Mutational analysis of an antibody Fv modelled against Medicago truncatula ribonuclease H

Target sequence: MMCLSNDTWSLTRLSFYIQNSADTIKSSFQNSSATPHDRMVRWNSNNHLCHILNVDGSCSGIPTRAGYGGIIRNSAGLYLSCFSGFIADSTDILLAELTAIHRGFSIASDMGVNEMACYSDSLLSINLITGQASKYHAYAVLIQDIKDLLSSHNFSIQHCLREGNQCADFMAKFGASSNNVCFIHPSPPQDLHVLLRNDAIGTCFPRA

Starting Fv: VH: QVQLQQSGAELVKPGASVKLSCKASGYTFTWFFMNWVRQRPEQGLEWIGWIDPLLGQTQYNEKFKGKATLTTDTSSSTAYMQLSRLTSEDSAVYFCARSFDPNVPTYWGQGTLVTVSA VL: DIVMTQSPATLSVTPGDRVSLSCRASQSDDSGFHWYQQKSHESPRLLIKYAYQRESGIPSRFSGSGSGSDFTLSINSVEPEDVGVYYCQNYDDNDVTFGAGTKLELK

The two are predicted to dock like this:
Amino acid sequence: MMCLSNDTWSLTRLSFYIQNSADTIKSSFQNSSATPHDRMVRWNSNNHLCHILNVDGSCSGIPTRAGYGGIIRNSAGLYLSCFSGFIADSTDILLAELTAIHRGFSIASDMGVNEMACYSDSLLSINLITGQASKYHAYAVLIQDIKDLLSSHNFSIQHCLREGNQCADFMAKFGASSNNVCFIHPSPPQDLHVLLRNDAIGTCFPRA
Amino acid sequence: QVQLQQSGAELVKPGASVKLSCKASGYTFTWFFMNWVRQRPEQGLEWIGWIDPLLGQTQYNEKFKGKATLTTDTSSSTAYMQLSRLTSEDSAVYFCARSFDPNVPTYWGQGTLVTVSA
Amino acid sequence: DIVMTQSPATLSVTPGDRVSLSCRASQSDDSGFHWYQQKSHESPRLLIKYAYQRESGIPSRFSGSGSGSDFTLSINSVEPEDVGVYYCQNYDDNDVTFGAGTKLELK
């Protein structure tokens, strides 16, 4: 039996939302001009047998504020959780990107997730995590914590293109514009619904 | 299993300082925030602040700024709270509480009694 | 600064009663309400987070409801072990605030 709550959506409610969104997007998309396939990007849920984590960092606004965010979906691509946070005392995008990865892994571990693919649009973060980062790096402790999470779980991290990472980008900007330093959202923020819909139906976006 | 073991009771004089500890076990210390909460005799709960062991960030209740200082030692998985310039109004039980969302103190330590008496 | 007002201050009950504990915040925001139980000589225990979500291990007789600035903790059928003080909690910009508590006692 599924129950409705502020923290989660029932499968029935989410399925209904996805179906209505797909019908709307299909109608709108019929008027779009096509572009070459290698210039179109979408969020890809179909290649996974595990949970999917998308993360992003943001440095935006005047004055500049750093934030992070992410979203966890199951292997079928259905929404499970989203999180965001403001980073006090820094406007460094690399810190925001690394923090997003760490928080996402920490949440997944606390949920009991044993197998997950993480996607980040930060090649630098991925290289630091998968390579031999210097122990003198400014974020060496944070990088090592992420490596330890990877080694103690069946987690992986891979690159995604920014245009296919829109839910995570929204959450990072949401975090940067808020004062909450770490927040697991009881329900998806209202403006996230459209982005969740786009991902669920496979909407393609041109590369910028 | 998650455990938060707090330091033993303190009896101190007015004007003194005290440093309370909260030793965490059964989880990875840097993954969670640590809150501190005060409960004075026959009164409710007062939030003091939280610390992020990962990033070193802190947030304090305005009432406790200048009174409380939160620190951690990640090598020993221990959170600390120093209380300064103690008065009899600071006599209370002090709890640490772990949380992932710092605004939701979730798992609580047993509390440390601090008694400020001349 | 959020002011949390809990009512009633004390609630005397008989086992089996259905009871409701009220909590009102001075400001309406989209932050959730959390509910804690503190039994005599014990640390607080989280019961309900984000207004509705029951914490793992909490009996199903506990439930949360409400919206805006008014929230309710319900105990479907009170048991003698439920005696204690119940605190609601909200937050604003990482500033955590507890209510004064409702004492639940047996008649």
């Amino acid at each position: 039996m599924m129950c409705l709550s502020n923290d989660t959506w029932s499968l029935t409610r989410l399925s209904f939302y996805i179906q209505n969104s797909a019908d709307t997007i299909k109608s709108s998309f019929q008027n779009s001009s096509a572009t070459p396939h290698d210039r179109m990007v979408r969020w890809n849920s179909n290649n996974h047998l595990c949970h999917i984590l998308n993360v992003d960092g943001s440095c935006s606004g005047i004055p500049t504020r750093a934030g992070y965010g992410g979203i966890i979906r199951n292997s079928a691509g259905l929404y499970l959780s989203c999180f965001s946070g403001f980073i006090a005392d820094s406007t460094d995008i690399l810190l925001a990107e690394l923090t997003a990865i760490h928080r996402g892994f920490s949440i997944a571990s606390d949920m009991g997730v044993n197998e997950m693919a993480c996607y980040s649009d930060s090649l630098l973060s991925i290289n630091l995590i998968t390579g031999q980062a210097s122990k003198y790096h400014a974020y060496a402790v944070l990088i090592q914590d992420i490596k330890d999470l990877l080694s103690s779980h069946n987690f992986s991290i891979q690159h995604c293109l920014r245009e296919g990472n829109q839910c995570a980008d929204f959450m990072a900007k949401f975090g940067a514009s808020s004062n909450n330093v770490c927040f697991i959202h009881p329900s998806p923020p209202q403006d996230l619904h459209v982005l969740l819909r786009n991902d669920a139906i496979g909407t393609c976006f041109p590369r910028a | 299993q998650v455990q938060l073991q707090q330091s033993g009771a303190e009896l101190v004089k007015p004007g003194a300082s005290v440093k309370l500890s909260c030793k965490a076990s059964g989880y990875t210390f840097t993954w969670f925030f640590m809150n501190w909460v005060r409960q004075r005799p026959e009164q409710g709960l007062e939030w003091i602040g939280w610390i992020d062991p990962l990033l070193g960030q802190t947030q304090y209740n305005e009432k406790f700024k200048g009174k409380a200082t939160l620190t951690t030692d990640t090598s020993s998985s221990t959170a600390y709270m120093q209380l300064s310039r103690l008065t009899s109004e600071d006599s209370a039980v002090y709890f640490c509480a772990r949380s992932f969302d710092p605004n939701v103190p979730t798992y609580w330590g047993q509390g440390t009694l601090v008694t400020v008496s001349a | 600064d959020i002011v949390m007002t809990q009512s009633p201050a004390t609630l005397s009950v008989t086992p089996g009663d259905r009871v409701s504990l009220s909590c009102r915040a001075s400001q309406s925001d989209d932050s959730g309400f959390h509910w804690y139980q503190q039994k005599s000589h014990e640390s607080p225990r989280l019961l309900i987070k984000y207004a509705y979500q029951r914490e793992s291990g909490i009996p199903s007789r506990f439930s949360g409801s409400g919206s805006g600035s008014d929230f309710t903790l319900s105990i479907n059928s009170v048991e003698p072990e439920d005696v204690g003080v119940y605190y609601c909690q909200n937050y604003d910009d990482n500033d955590v605030t507890f209510g004064a508590g409702t004492k639940l006692e047996l008649k």

The site has two parts. One is a helical face that includes His102, Arg103, Ser106, Ile107 and Asp110, flanked by Leu142, Asp145 and Leu149. The other is a loop running from Asn179 to Pro186. Antibody residues are marked HC (heavy chain) or LC (light chain) and numbered sequentially along each chain, while unmarked residues belong to the target. All structures and binding effects described here are computed predictions, not laboratory measurements.

In the starting model, CDR-H1 and CDR-H2 lie mainly against the helices, CDR-H3 reaches both parts of the site, and the light chain meets the loop. Each design mutates the running best, initially the starting Fv, and is compared with it.

The first design, HC W31A in CDR-H1, is predicted to bind far better. The tryptophan lies across His102, Ser106, Ser109, Leu149 and His153, whereas alanine only grazes the first two. Elsewhere, HC Leu55 gains contact with Ile87 and Leu95, and HC Phe100 trades Cys182 for Ser106. The large indole may have been keeping the antibody from settling against the helices, despite its own extensive contacts. This design becomes the running best.

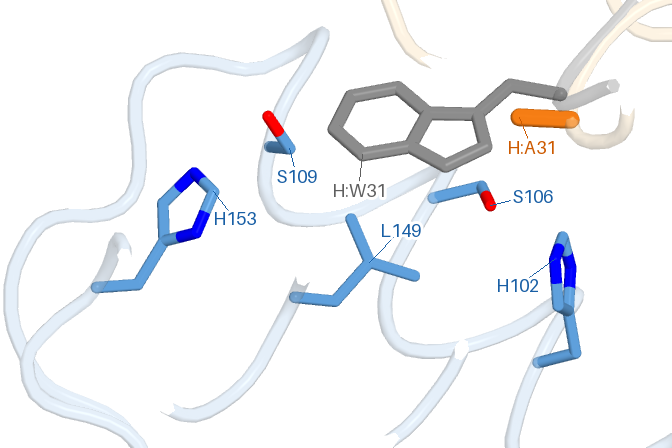
HC W31A, with the old side chain in gray, the new one in orange, and target residues His102, Ser106, Ser109, Leu149 and His153 in blue. The close-ups each come from a single predicted structure, whose polar contacts are dashed; the text goes by what most predictions agree on, which may be fewer bonds.

With HC L55I in CDR-H2, predicted binding is far worse. Leucine rests against Ile87 and Leu95, but the isoleucine variant cannot be placed on the target with confidence. Both side chains are hydrophobic and equal in size, so the likely difficulty is shape: isoleucine branches closer to the backbone.

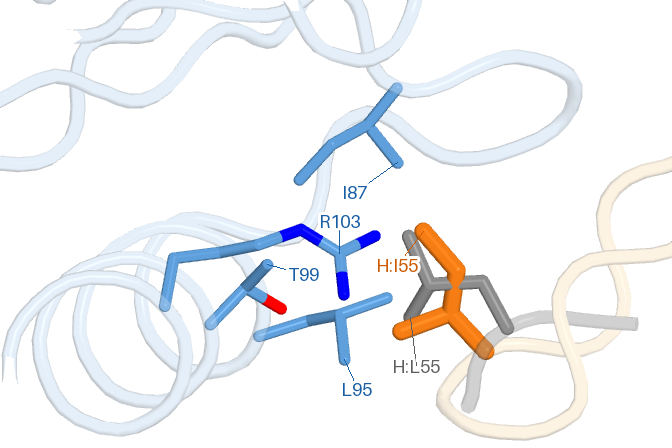
HC L55I with Ile87, Leu95, Thr99 and Arg103.

HC D52E, also in CDR-H2, is predicted to bind far worse. The aspartate forms a salt bridge with Arg103, and with glutamate no reliable complex emerges. Since the charge is preserved, the pairing appears to depend on the carboxylate sitting at just the right distance.

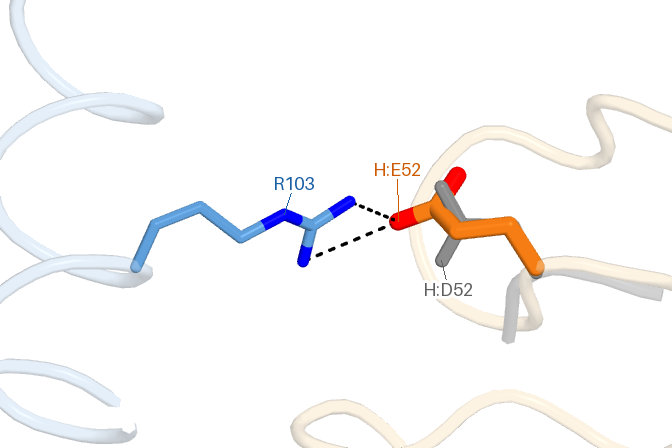
HC D52E with Arg103.

The CDR-H1 mutation HC F33Y gives far worse predicted binding. Phenylalanine spans the two parts of the site, touching Arg103, Val181 and Cys182, while the tyrosine variant has no dependable binding mode. There may be neither room nor a hydrogen-bonding partner for the added hydroxyl.

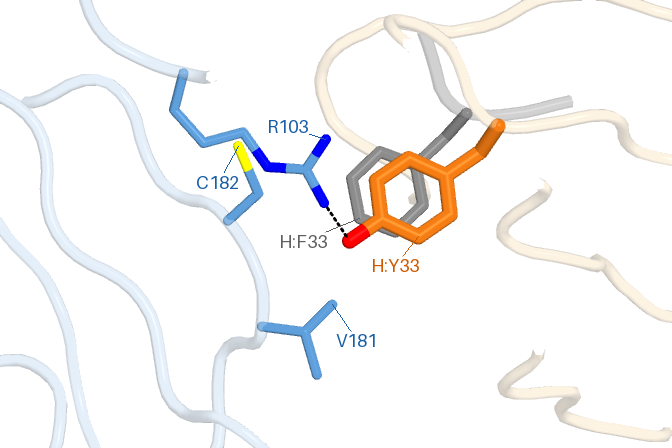
HC F33Y with Arg103, Val181 and Cys182.

Next door, HC F32H leaves predicted binding about the same. The phenylalanine only brushes Asp110 in the running best, and histidine makes no lasting contact with the target. HC Leu55 also loses Ile87, at no evident cost. Both contacts seem peripheral, and the phenylalanine is retained.

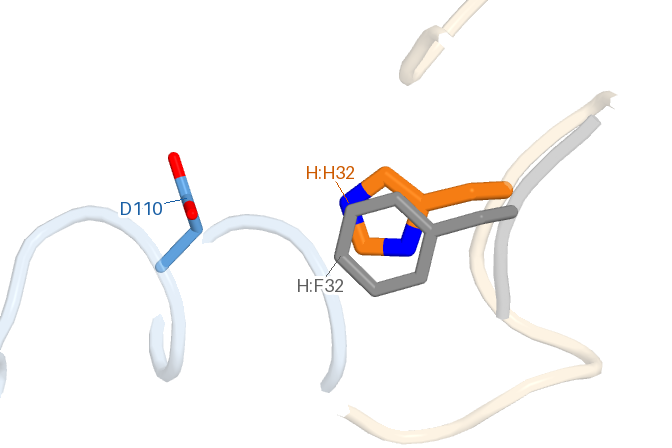
HC F32H with Asp110.

The design carrying HC P105L in CDR-H3 is predicted to bind better. Neither proline nor leucine touches the target consistently, so the effect is presumably indirect, perhaps through release of proline's constraint on the backbone. HC Asp101 gains packing against Ile184, LC Ser31 reaches Pro186, and LC Tyr91 forms a hydrogen bond to Asn180, although HC Leu55 loses Ile87. All of these gains involve the target loop. The running best is now HC W31A/P105L.

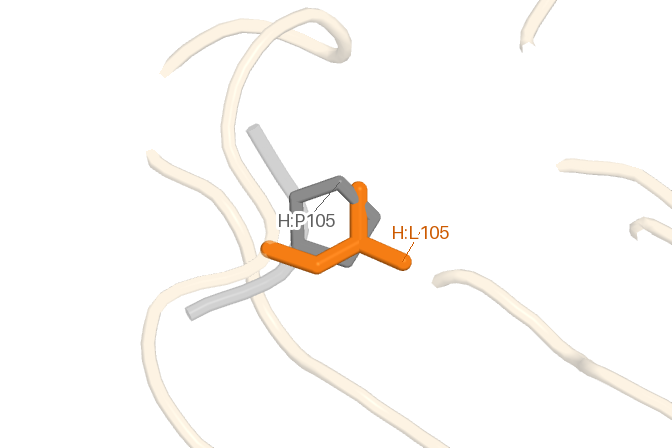
HC P105L, with no target residue near enough to be drawn.

For HC A31R, the prediction is far worse binding. Arginine gives up alanine's light touch on His102 and Ser106 and lies against Leu149 instead. Across the interface, HC Asp101 loses Cys182 and Phe183, and LC Ser31 loses Pro186. Together with the tryptophan result, this suggests that a large side chain here, whether aromatic or charged, disturbs the seating of the whole Fv.

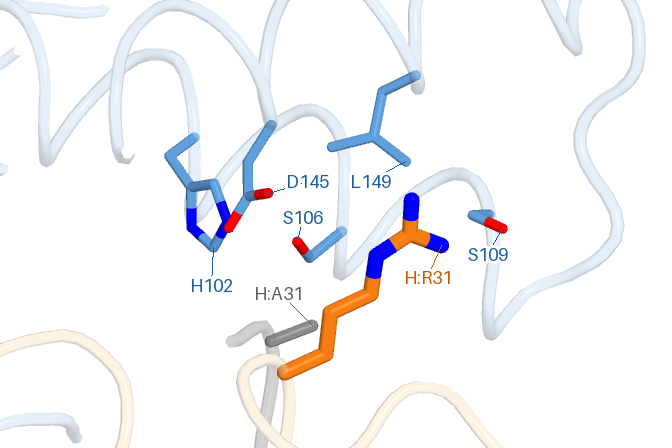
HC A31R with His102, Ser106, Ser109, Asp145 and Leu149.

HC D101E in CDR-H3 is predicted to bind far worse. Aspartate fits against Cys182, Phe183 and Ile184 and forms a hydrogen bond to the Ile184 backbone. Glutamate keeps all of this except Cys182, but HC Pro102 also loses Cys182, and both LC Ser31 and LC Tyr50 lose Pro186. The extra methylene plausibly preserves the hydrogen bond only by pushing the target loop away from neighboring antibody residues.

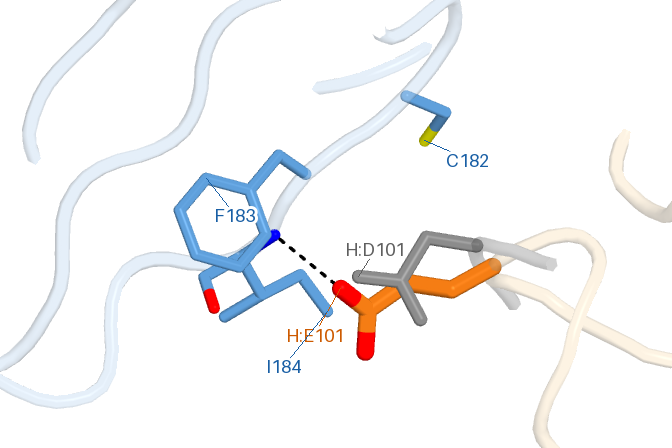
HC D101E with Cys182, Phe183 and Ile184.

In CDR-L2, LC Y50W is expected to bind worse. Tryptophan keeps the tyrosine's contact with Pro186 and adds one with Phe183. However, LC Tyr91 loses Phe183 and LC Ser31 loses Pro186, so the larger ring seems to gain its contact at the expense of its neighbors.

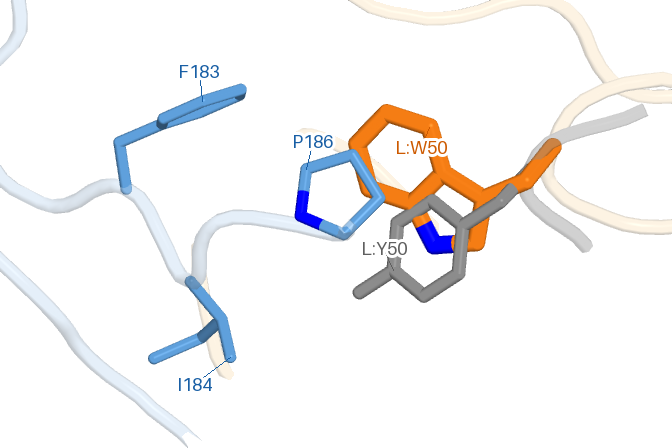
LC Y50W with Phe183, Ile184 and Pro186.

Predicted binding is far worse for HC L54D in CDR-H2. The leucine nestles against His102 and Leu142, and with aspartate the placement of the antibody becomes uncertain. The mutation removes a hydrophobic contact and would put a negative charge near Leu142 and Asp145, either of which could account for the result.

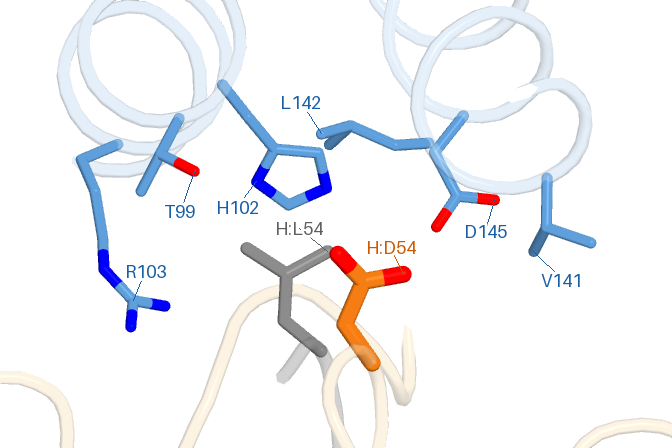
HC L54D laid onto the earlier design's pose, with Thr99, His102, Arg103, Val141, Leu142 and Asp145.

HC L55Y is predicted to bind far worse. In the running best, the leucine makes only glancing contact with Leu95, Thr99 and Arg103. Tyrosine sits more firmly on Leu95 and Thr99 and adds a hydrogen bond to Thr99, so the contacts do not explain the outcome. Taken with the isoleucine variant, the result suggests a position sensitive to side-chain shape.

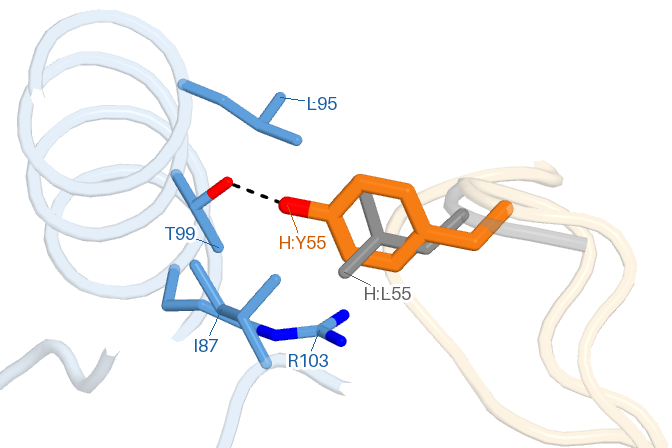
HC L55Y with Ile87, Leu95, Thr99 and Arg103.

The CDR-L3 mutation LC D93G yields a design predicted to bind far worse. Aspartate only skims Asn179 and Asn180, and glycine has no persistent contact. The larger changes are in CDR-H3: HC Phe100 shifts from Ser106 to Cys182, while HC Asp101 loses Cys182 and its hydrogen bond to the Ile184 backbone. Glycine may loosen CDR-L3 enough to alter how the target loop is held between the chains.

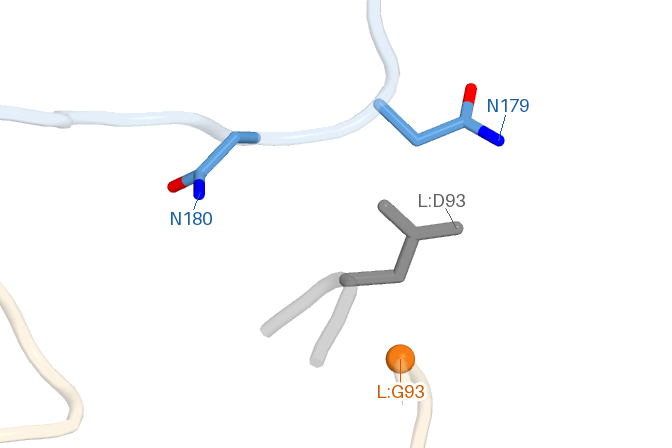
LC D93G with Asn179 and Asn180.

With HC D52K, the Fv is predicted to bind far worse. Lysine replaces the salt-bridge partner of Arg103 with a like charge, and no well-defined complex results. As glutamate is also poorly tolerated, this position appears to need both a negative charge and a short side chain.

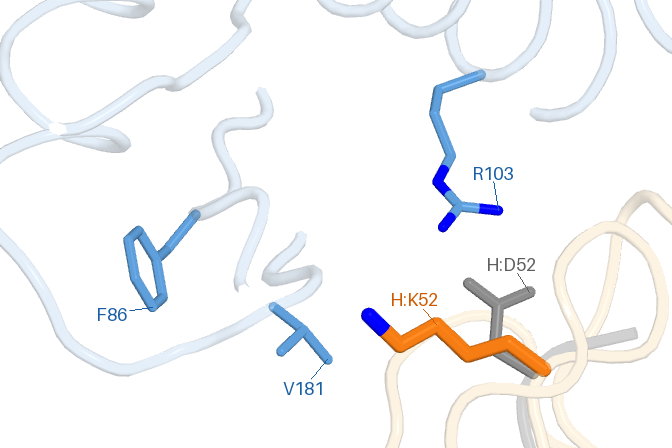
HC D52K laid onto the earlier design's pose, with Phe86, Arg103 and Val181.

HC F100I in CDR-H3 is predicted to bind far better. Isoleucine keeps the phenylalanine's contacts with Ser106, Ile107 and Ile184 and adds Asp110. In addition, HC Thr28 meets Leu149, HC Ala31 settles onto Ser106, and LC Tyr91 packs against Asn180. A compact aliphatic side chain probably fits between helix and loop more snugly than the ring, letting both chains draw closer. The running best becomes HC W31A/F100I/P105L.

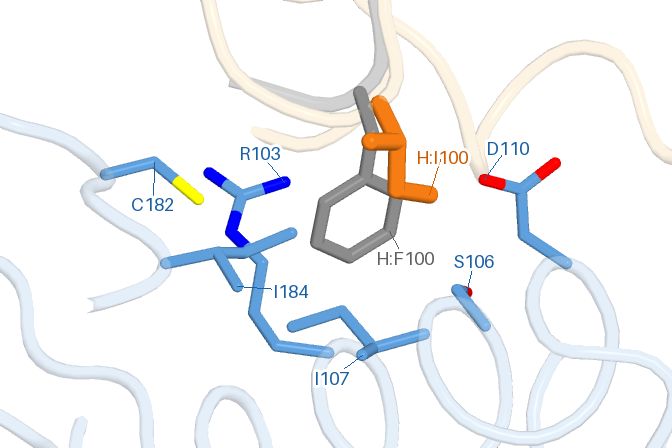
HC F100I with Arg103, Ser106, Ile107, Asp110, Cys182 and Ile184.

In CDR-H2, HC Q57S makes little difference to predicted binding. Glutamine has marginal contact with Ala88 and Val181, and the shorter serine has none that persists. The position seems to lie at the rim of the interface, and the mutation is not carried forward.

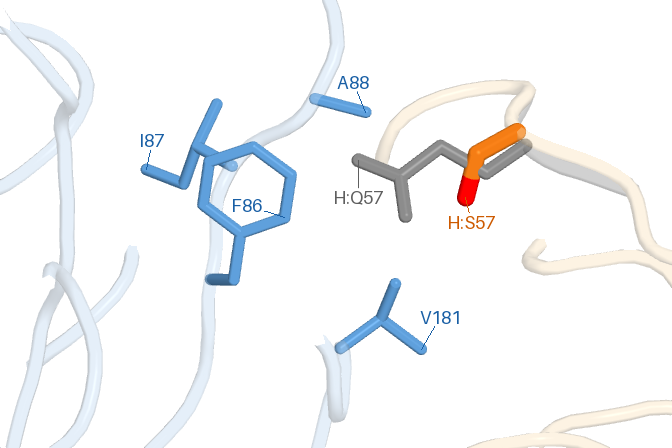
HC Q57S with Phe86, Ile87, Ala88 and Val181.

Predicted binding is essentially unchanged by HC T28I in CDR-H1. Threonine and isoleucine both rest on Leu149, and HC Leu55 regains Ile87. Added hydrophobicity brings no evident benefit here, so the threonine stays.

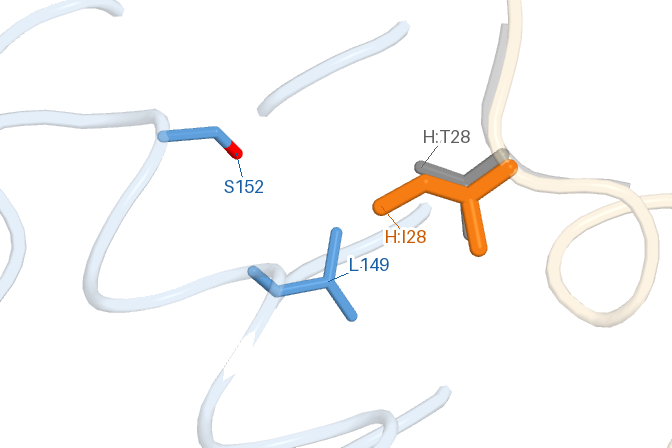
HC T28I with Leu149 and Ser152.

The best design overall is HC W31A/F100I/P105L, with the light chain unchanged. Its interface is modelled with confidence, and it is predicted to bind far better than the starting Fv.

Final Fv: VH: QVQLQQSGAELVKPGASVKLSCKASGYTFTAFFMNWVRQRPEQGLEWIGWIDPLLGQTQYNEKFKGKATLTTDTSSSTAYMQLSRLTSEDSAVYFCARSIDPNVLTYWGQGTLVTVSA VL: DIVMTQSPATLSVTPGDRVSLSCRASQSDDSGFHWYQQKSHESPRLLIKYAYQRESGIPSRFSGSGSGSDFTLSINSVEPEDVGVYYCQNYDDNDVTFGAGTKLELK

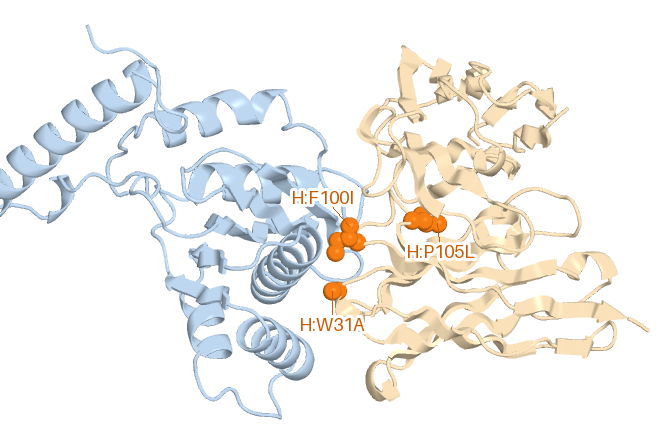
The final complex, with the target in pale blue, the antibody in pale orange, and side chains that differ from the start as orange spheres.

On the helical face, the predictions favor a short acidic residue at HC 52 to pair with Arg103, leucine at HC 54 against His102 and Leu142, and leucine at HC 55. They favor a small side chain at HC 31 beside Ser106, next to HC Thr30, which forms hydrogen bonds to His102 and Asp145 but was not varied. Where helix and loop meet, they favor phenylalanine at HC 33 and a compact hydrophobic residue at HC 100 against Ile107 and Ile184.

Along the target loop, the predictions favor aspartate at HC 101 bonded to the Ile184 backbone, tyrosine at LC 50 on Pro186, and aspartate over glycine at LC 93, with leucine rather than proline at HC 105 as indirect support. LC Tyr91 and LC Asn94, also not varied, add hydrogen bonds to Asn180 and to the backbone of Asn179 and Val181. HC 28, 32 and 57 tolerate the substitutions tried. The changes to avoid are bulk at HC 31, longer acids at HC 52 and 101, charge reversal opposite Arg103, an acid at HC 54, and larger rings at HC 33 or LC 50. Overall, the predictions favor side chains that let the Fv sit closely on both helix and loop over those that merely add contacts of their own.